The target is a thioesterase from Litoribrevibacter.

Target sequence: MHIYRTQVTDQDLDHNHHVNNVVYIQWMQNAAEDHGQTAGIIELSDKDNGTWFVREHNIVYKQPAMPGDEVMIETWIENIKGFQSLRKYEIKRTSDQVLLASAYTNWVYVDKDQGKPKKIPAEFKNMFNCPA

Starting binder sequence: SRFLSNFDYELLRERRAGDLILQLYRYEQRGQERYLLLITDEDGYVRGIVIMSDRESAERRFDQ

Predicted structure:
């Protein structure tokens, strides 16, 4: 499990002083990139001539984030099957551990030159600590 | 929609499911078509967002 932390800022708020719902997607993307960089996945993907496309994001909002909240995104790879990877997220307020949103992303691994799905290298499971 | 302002969204379909309102949008991002399912409640709160890369998957999700 990877942990990414961020802070709600005024730029994240809409006209009603609520956190804009699309900001949660940016947090998910930042958390996924941070995990991929830290685990060495981005470097290995480049060496394998692979890249990652989002097939689906799915976000369920539970409780609103508030101005000034620190937000913690817990993220992990649930499984890797063929050319697809399922990434899950739990988005929590740090101060009280309240679950603000839960989400997943279905990633597709693609050959950069051909633009077609290709098998995710087996070593990626170990690098993500994905359950067998 | 008032909750969607970062792209030019085209509403394709809308329906009620109990106390929820489901709206399926199409938009373009970096030359690629994308599909967004917006789920709101009767009080106007966003309960869920699903973003998908192909029309057929989006239609199936909308019908669920």
């Amino acid at each position: 499990m990877h942990i990414y932390r961020t802070q709600v800022t005024d730029q994240d708020l809409d006209h009603n002083h609520h956190v804009n719902n699309v900001v949660y997607i940016q947090w998910m993307q930042n958390a996924a990139e941070d995990h991929g960089q830290t685990a060495g996945i981005i470097e290995l993907s480049d060496k394998d001539n692979g890249t990652w496309f989002v097939r689906e994001h799915n976000i369920v909002y539970k409780q609103p984030a508030m101005p000034g909240d620190e937000v913690m995104i817990e993220t992990w790879i649930e499984n890797i099957k063929g050319f697809q990877s399922l990434r899950k997220y739990e988005i929590k307020r740090t101060s009280d551990q309240v679950l603000l949103a839960s989400a997943y992303t279905n990633w597709v691994y693609v050959d950069k030159d051909q633009g077609k799905p290709k098998k995710i290298p087996a070593e990626f499971k170990n690098m993500f600590n994905c359950p067998a | 929609s008032r909750f969607l302002s970062n792209f030019d969204y085209e509403l394709l379909r809308e329906r009620r499911a109990g106390d929820l309102i489901l709206q399926l949008y199409r938009y373009e991002q970096r030359g690629q078509e994308r599909y967004l399912l917006l789920i709101t409640d009767e009080d106007g709160y966003v309960r869920g967002i699903v973003i998908m890369s192909d029309r057929e998957s989006a239609e199936r999700r909308f019908d669920q």

Every structure here, and every effect described, is a computational prediction scored at the binding interface, not a measurement.

Q: The first variant carries three substitutions in the binder: I49->G, V50->P and R61->H. I49, in strand 4, pairs through its backbone with the target's I59 and packs against I59 and Y61. Its neighbor V50 packs on the target's E56, and R61, in the C-terminal helix, forms a salt bridge with E56. How does the variant compare with the starting design?

A: There is a large predicted loss, so the starting design remains the running best. The binder no longer settles into a reliable predicted position, which leaves no new contacts to read. Glycine removes a greasy side chain and proline is a poor fit for most strands, so either may contribute, but the three changes cannot be separated.

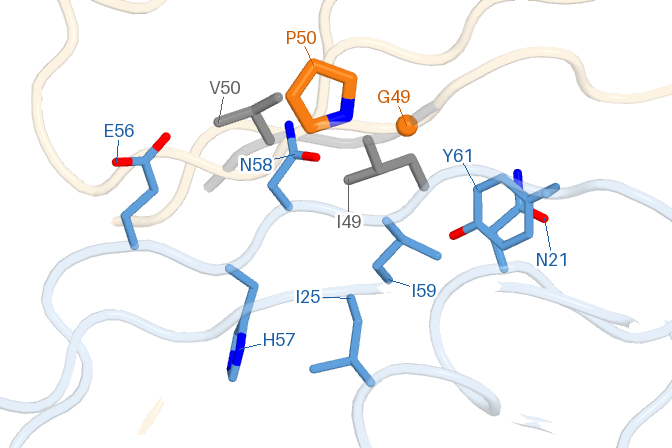
Close-up of I49->G and V50->P, with the old side chains gray, the new ones orange, and the target's N21, I25, E56, H57, N58, I59 and Y61 blue. Dashes in these pictures mark polar contacts in a single prediction; a bond that most other predictions lack is treated as absent in the text.

Q: The next variant combines R47->Y, I51->N and R61->K. In strand 4, binder R47 pairs through its backbone with the target's Y61, while I51 does the same with H57 and also packs on it. R61 holds its salt bridge to the target's E56. What happens?

A: Predicted binding is greatly reduced, and the starting design stays in place. Again the model gives no dependable placement. Lysine keeps the positive charge at 61, so the swap of greasy isoleucine for polar asparagine is a likelier contributor, though R47->Y could matter too.

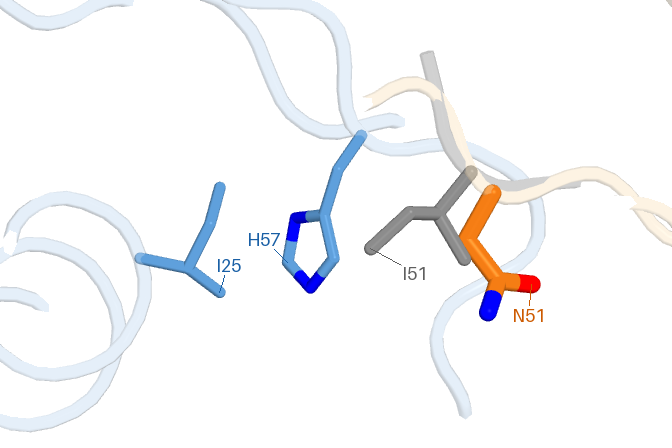
Close-up of I51->N, with the target's I25 and H57 drawn.

Q: Now a single substitution, S57->D, in the binder's C-terminal helix. The serine has no steady contact with the target. What does aspartate do?

A: It brings a predicted gain, and D57 is carried forward. The new side chain forms a salt bridge with the target's R55. Opposite charges attract, which probably accounts for the improvement.

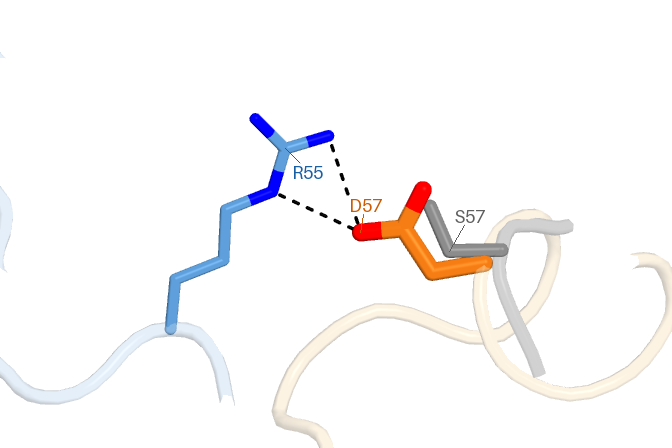
Close-up of S57->D, with the target's R55 drawn.

Q: With D57 in place, a variant adds R2->T, V50->L and S53->D. Binder R2, in a loop, only grazes the target's H15 and N16. V50 packs on E56 and N58. S53, in the loop after strand 4, bonds to the backbone of the target's R55 through both its own backbone and its side chain. Is this better than the running best?

A: No; the predicted loss is large, and none of the three is kept. The predicted position is unreliable, so the contacts cannot show which substitution is responsible. Changing S53 puts a well-connected residue at risk, but that is only a suspicion.

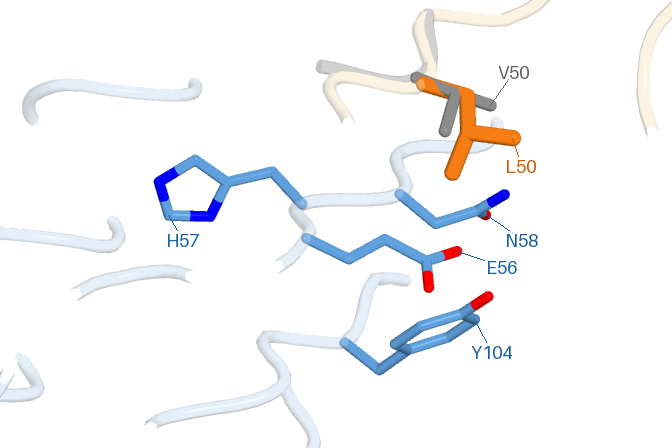
Close-up of V50->L, with the target's E56, H57, N58 and Y104 drawn.

Q: Next, G48->S alone. This glycine sits in strand 4, lightly touching the target's I59, V60 and Y61. What might a small polar side chain change?

A: Predicted binding is improved, and S48 joins D57 in the running best. The serine side chain hydrogen-bonds to the backbone of the target's I59 and packs on V60. Those contacts plausibly outweigh a hydrogen bond lost elsewhere, between binder R61 and the target's Y104.

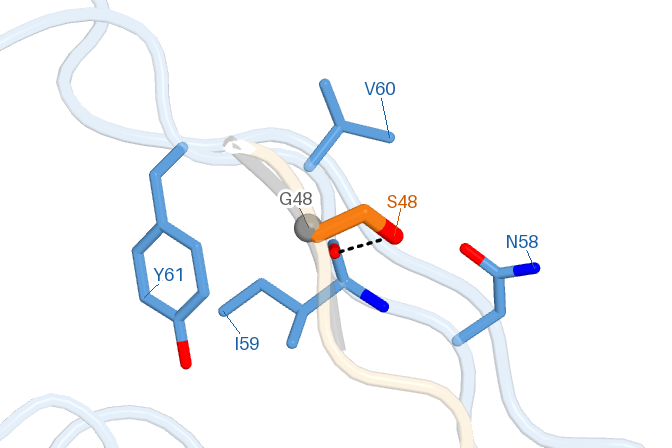
Close-up of G48->S, with the target's N58, I59, V60 and Y61 drawn.

Q: What does S5->H do on its own? Binder S5 lies in a loop near the start of the chain and makes no steady contact with the target.

A: Predicted binding is unchanged, and S5 stays. The histidine makes no steady contact either, which fits the flat result.

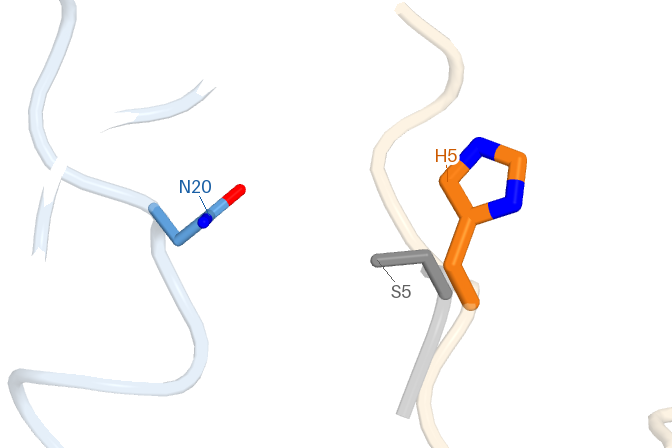
Close-up of S5->H, with the target's N20 drawn.

Q: E33->D shortens an acidic side chain in the binder's strand 3, at a position without steady target contact. Does it matter?

A: The prediction barely distinguishes the two, and E33 is retained. The charge is the same and neither residue reaches the target, so little change would be expected.

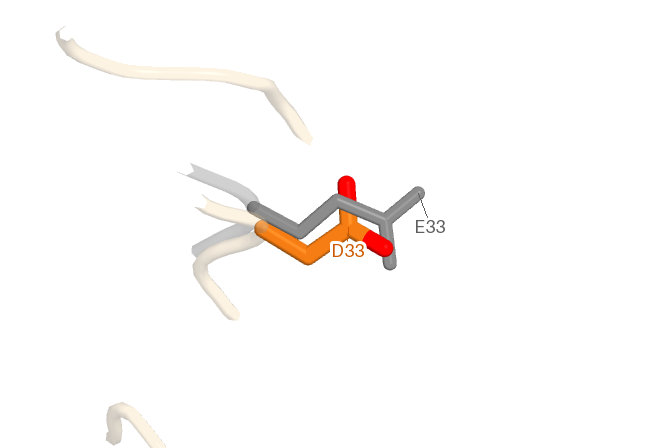
Close-up of E33->D, where no target residue is close enough to be drawn.

Q: Three loop substitutions come together: N6->M, V46->A and S53->F. Binder N6 only brushes the target's V22. V46 packs on N21 and Y61. S53 packs on F53 and pairs through its backbone with R55. Does more greasy surface at 6 and 53 help?

A: Not in this combination: there is a predicted loss, and the running best stands. M6 does pack on the target's V22 and Q26, and F53 on V54 and R55. But A46 keeps only slight contact, the backbone pairing at 53 disappears, and binder M52 no longer packs on E56. These losses may outweigh the added packing, without showing which substitution costs most.

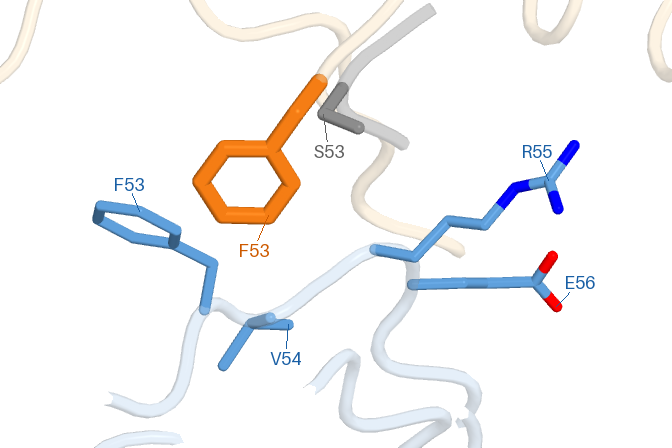
Close-up of S53->F, with the target's F53, V54, R55 and E56 drawn.

Q: I51->F is tried alone. Binder I51, in strand 4, packs on the target's I25 and H57 and pairs with H57 through its backbone. Can a larger aromatic side chain take its place?

A: The predicted loss is large, so I51 remains. Yet F51 keeps all those contacts and adds packing on I59, while binder R61 gains a hydrogen bond to Y104. The contacts do not explain the drop; the ring's extra bulk may fit poorly.

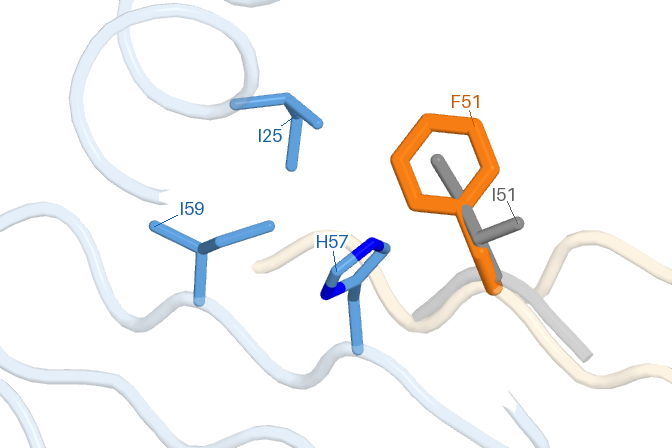
Close-up of I51->F, with the target's I25, H57 and I59 drawn.

Q: The same I51->F returns, now with R61->A and D63->N. Binder I51 has the contacts just described, R61 has its salt bridge to the target's E56, and D63, also in the C-terminal helix, has no steady target contact. What is the result?

A: Predicted binding is reduced, and nothing is carried forward. F51 again keeps the packing and backbone pairing of isoleucine, whereas A61 loses the salt bridge because it has no charge. That loss may contribute, alongside the already unfavorable phenylalanine.

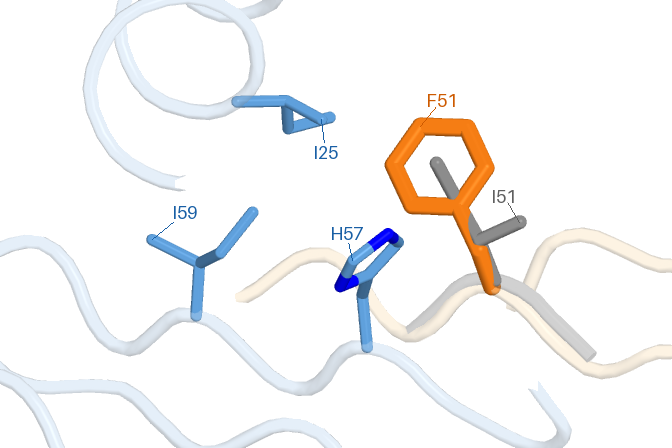
Close-up of I51->F in this combination, with the target's I25, H57 and I59 drawn.

Q: Another variant joins S48->A, S53->G and D57->E. In the running best, S48 bonds to the backbone of the target's I59 and packs on V60, S53 packs on F53 and pairs with R55, and D57 forms its salt bridge with R55. How well do these smaller or longer relatives serve?

A: They give a predicted loss, so all three originals stay. A48 still packs on V60 but cannot make the side-chain hydrogen bond, and G53 hardly meets R55. E57 keeps the salt bridge but comes near the target's E56, a like charge. Each change could hurt; their shares are unknown.

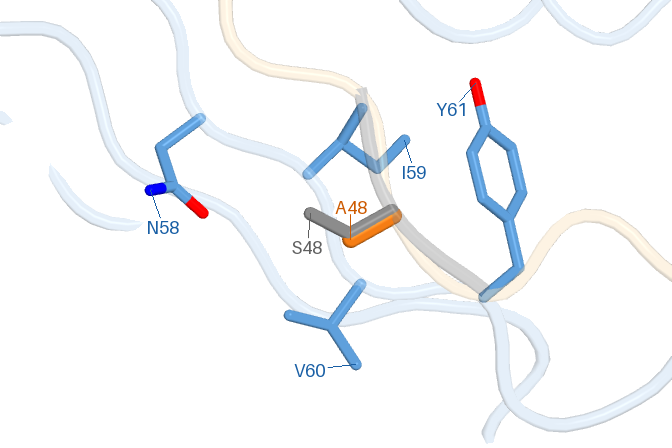
Close-up of S48->A, with the target's N58, I59, V60 and Y61 drawn.

Q: R60->E reverses a charge in the binder's C-terminal helix, where R60 has no steady contact with the target. Does the reversal show?

A: Predicted binding is essentially unchanged, and R60 is kept. E60 finds no steady contact either, so its charge probably has little to act on.

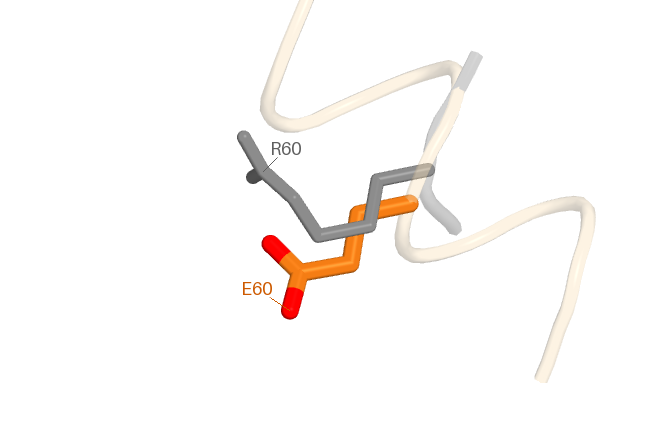
Close-up of R60->E, where no target residue is close enough to be drawn.

Q: What about Q32->I, S48->W and V50->L together? Binder Q32, in strand 3, lightly touches the target's F53. S48 has its hydrogen bond to I59 and its packing on V60, and V50 packs on E56.

A: The loss is large by prediction, and the running best is untouched. I32 packs on F53, and W48 packs on N58 and V60 and hydrogen-bonds to N58. However, L50 makes only light contact, M52 loses its packing on E56, and D57 loses its salt bridge with R55 and ends up near E56. The bulky tryptophan may disturb its surroundings, but this variant cannot isolate it.

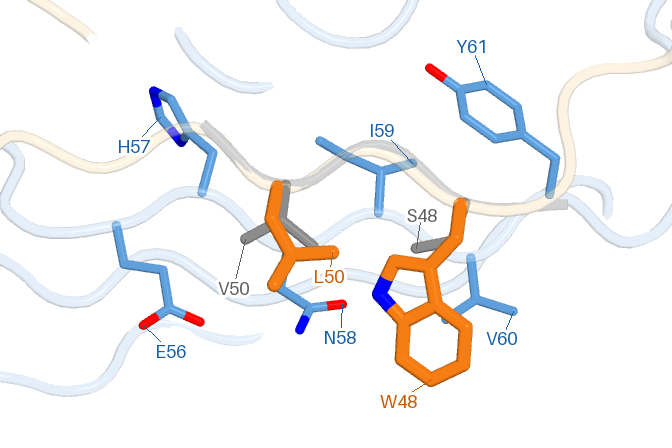
Close-up of S48->W and V50->L, with the target's E56, H57, N58, I59, V60 and Y61 drawn.

Q: V46->Q is a clean test of one loop position. The valine packs on the target's N21 and Y61. Would a polar side chain do as well?

A: It does worse, with a predicted loss, and V46 stays. Q46 hydrogen-bonds to N21 but gives up the packing. Here greasy contact seems worth more than the new polar one.

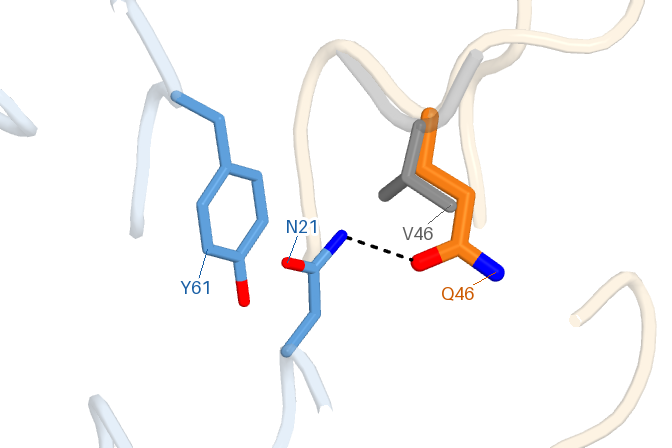
Close-up of V46->Q, with the target's N21 and Y61 drawn.

Q: L4->M, S48->E and I51->F are combined next. Binder L4, in a loop, has no steady target contact; S48 and I51 have the contacts already described. What does the trio do?

A: Predicted binding falls, and the running best holds. M4 still finds nothing steady. E48 packs on V60 but trades the bond to I59's backbone for one to N58. F51 retains isoleucine's contacts, yet its aromatic bulk is again a plausible burden.

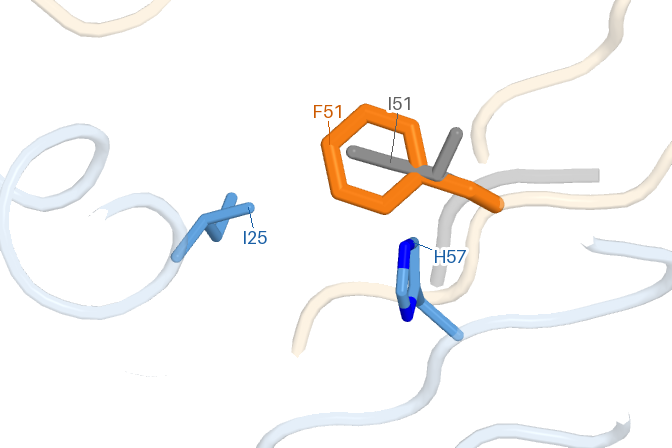
Close-up of I51->F in this trio, with the target's I25 and H57 drawn.

Q: This variant carries F3->H, V46->W and S48->T. Binder F3, in a loop, skims the target's N20, N21 and V22, V46 packs on N21 and Y61, and S48 bonds to I59's backbone. Is extra size useful at 46 and 48?

A: Not here: there is a large predicted loss, and no substitution is kept. W46 packs on N21, V22 and Y61, but T48 loses the hydrogen bond and firm packing, and H3 only skims H15 and N20. The weakened contact at 48 may matter, though the effects cannot be separated.

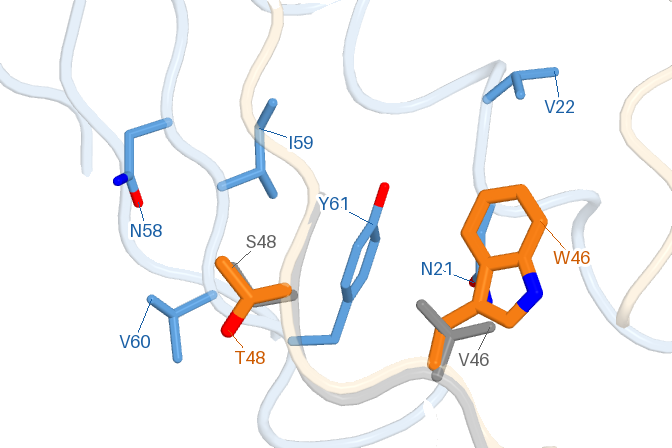
Close-up of V46->W and S48->T, with the target's N21, V22, N58, I59, V60 and Y61 drawn.

Q: I49->H stands alone. Binder I49 pairs through its backbone with the target's I59 and packs on Y61. Can histidine replace it?

A: Predicted binding drops sharply, and I49 remains. H49 keeps the pairing, packs on I25, I59 and Y61, and even hydrogen-bonds to Y61. But S48 loses its bond to I59's backbone, and a polar ring may suit this greasy spot poorly.

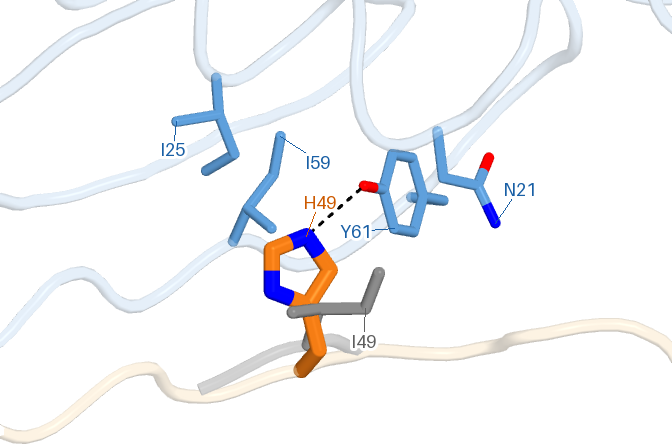
Close-up of I49->H, with the target's N21, I25, I59 and Y61 drawn.

Q: Q32->L, I49->M and R61->E are tested together. Binder Q32 touches the target's F53 lightly, I49 has its pairing and packing, and R61 has its salt bridge to E56. What follows?

A: A predicted loss follows, and the running best is unchanged. M49 keeps the backbone pairing and packs on N21 and Y61, while L32 has no steady contact. E61 faces the target's E56 with a like charge, a likely but unisolated cause.

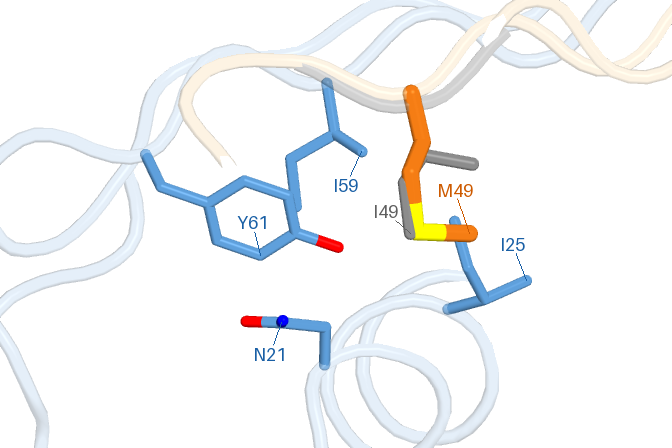
Close-up of I49->M, with the target's N21, I25, I59 and Y61 drawn.

Q: S5->H reappears, this time with I21->T in strand 2 and Y35->W in strand 3. None of the three original binder residues has a steady target contact. Does the group do anything?

A: It gives a predicted gain, and all three are carried forward. H5 only grazes the target's N20, while T21 and W35 touch nothing steadily. The contacts do not explain the improvement. S5->H alone changed nothing, so the gain seems to need I21->T, Y35->W or the combination.

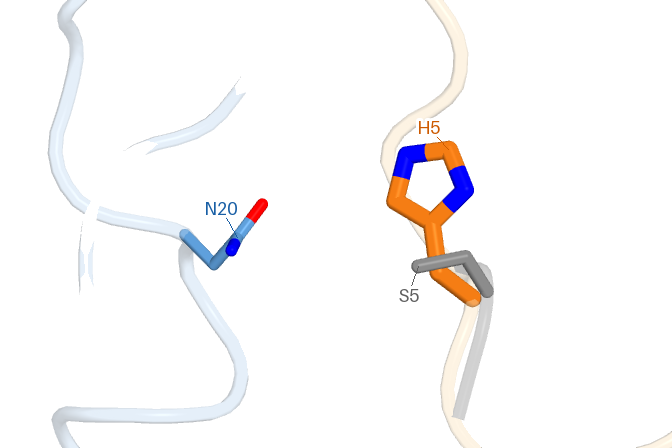
Close-up of S5->H in this group, with the target's N20 drawn.

The overall best is therefore the design carrying S57->D, G48->S, S5->H, I21->T and Y35->W, with a large predicted gain over the starting design.

Final binder sequence: SRFLHNFDYELLRERRAGDLTLQLYRYEQRGQERWLLLITDEDGYVRSIVIMSDREDAERRFDQ

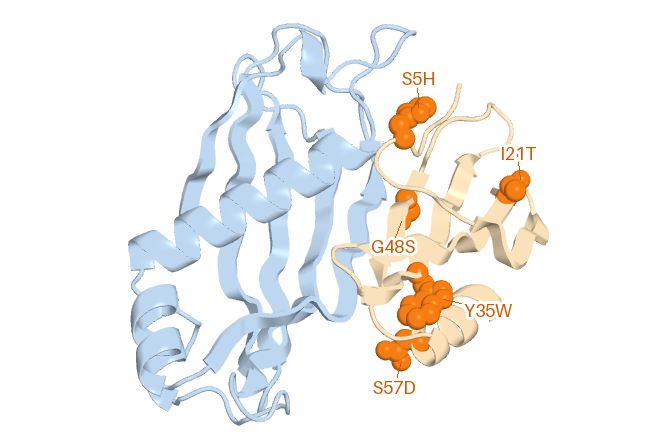
The whole final complex, with the target pale blue, the binder pale orange, and the side chains that differ from the start shown as orange spheres.

Q: What does this target want from a binder?

A: The predictions favor a binder whose strand 4 pairs along the target's R55 to Y61 stretch. Positions 49 and 51 favor isoleucine: histidine at 49 and phenylalanine at 51 each lose alone, even with contacts kept. Position 46 favors valine's greasy packing on N21 and Y61 over glutamine; alanine and tryptophan appear only in losing groups. Position 48 favors serine, small and able to bond to I59's backbone. V50 and S53 are best left alone, though their replacements were never tested singly.

Charge matters on the C-terminal helix. Aspartate at 57 suits the target's R55, and a positive residue at 61 suits E56, although no variant isolates position 61. Avoid placing negative charge near E56. Away from the contacts, E33->D and R60->E are neutral, but the last gain shows that residues without steady target contact can still matter, for reasons the contacts leave open.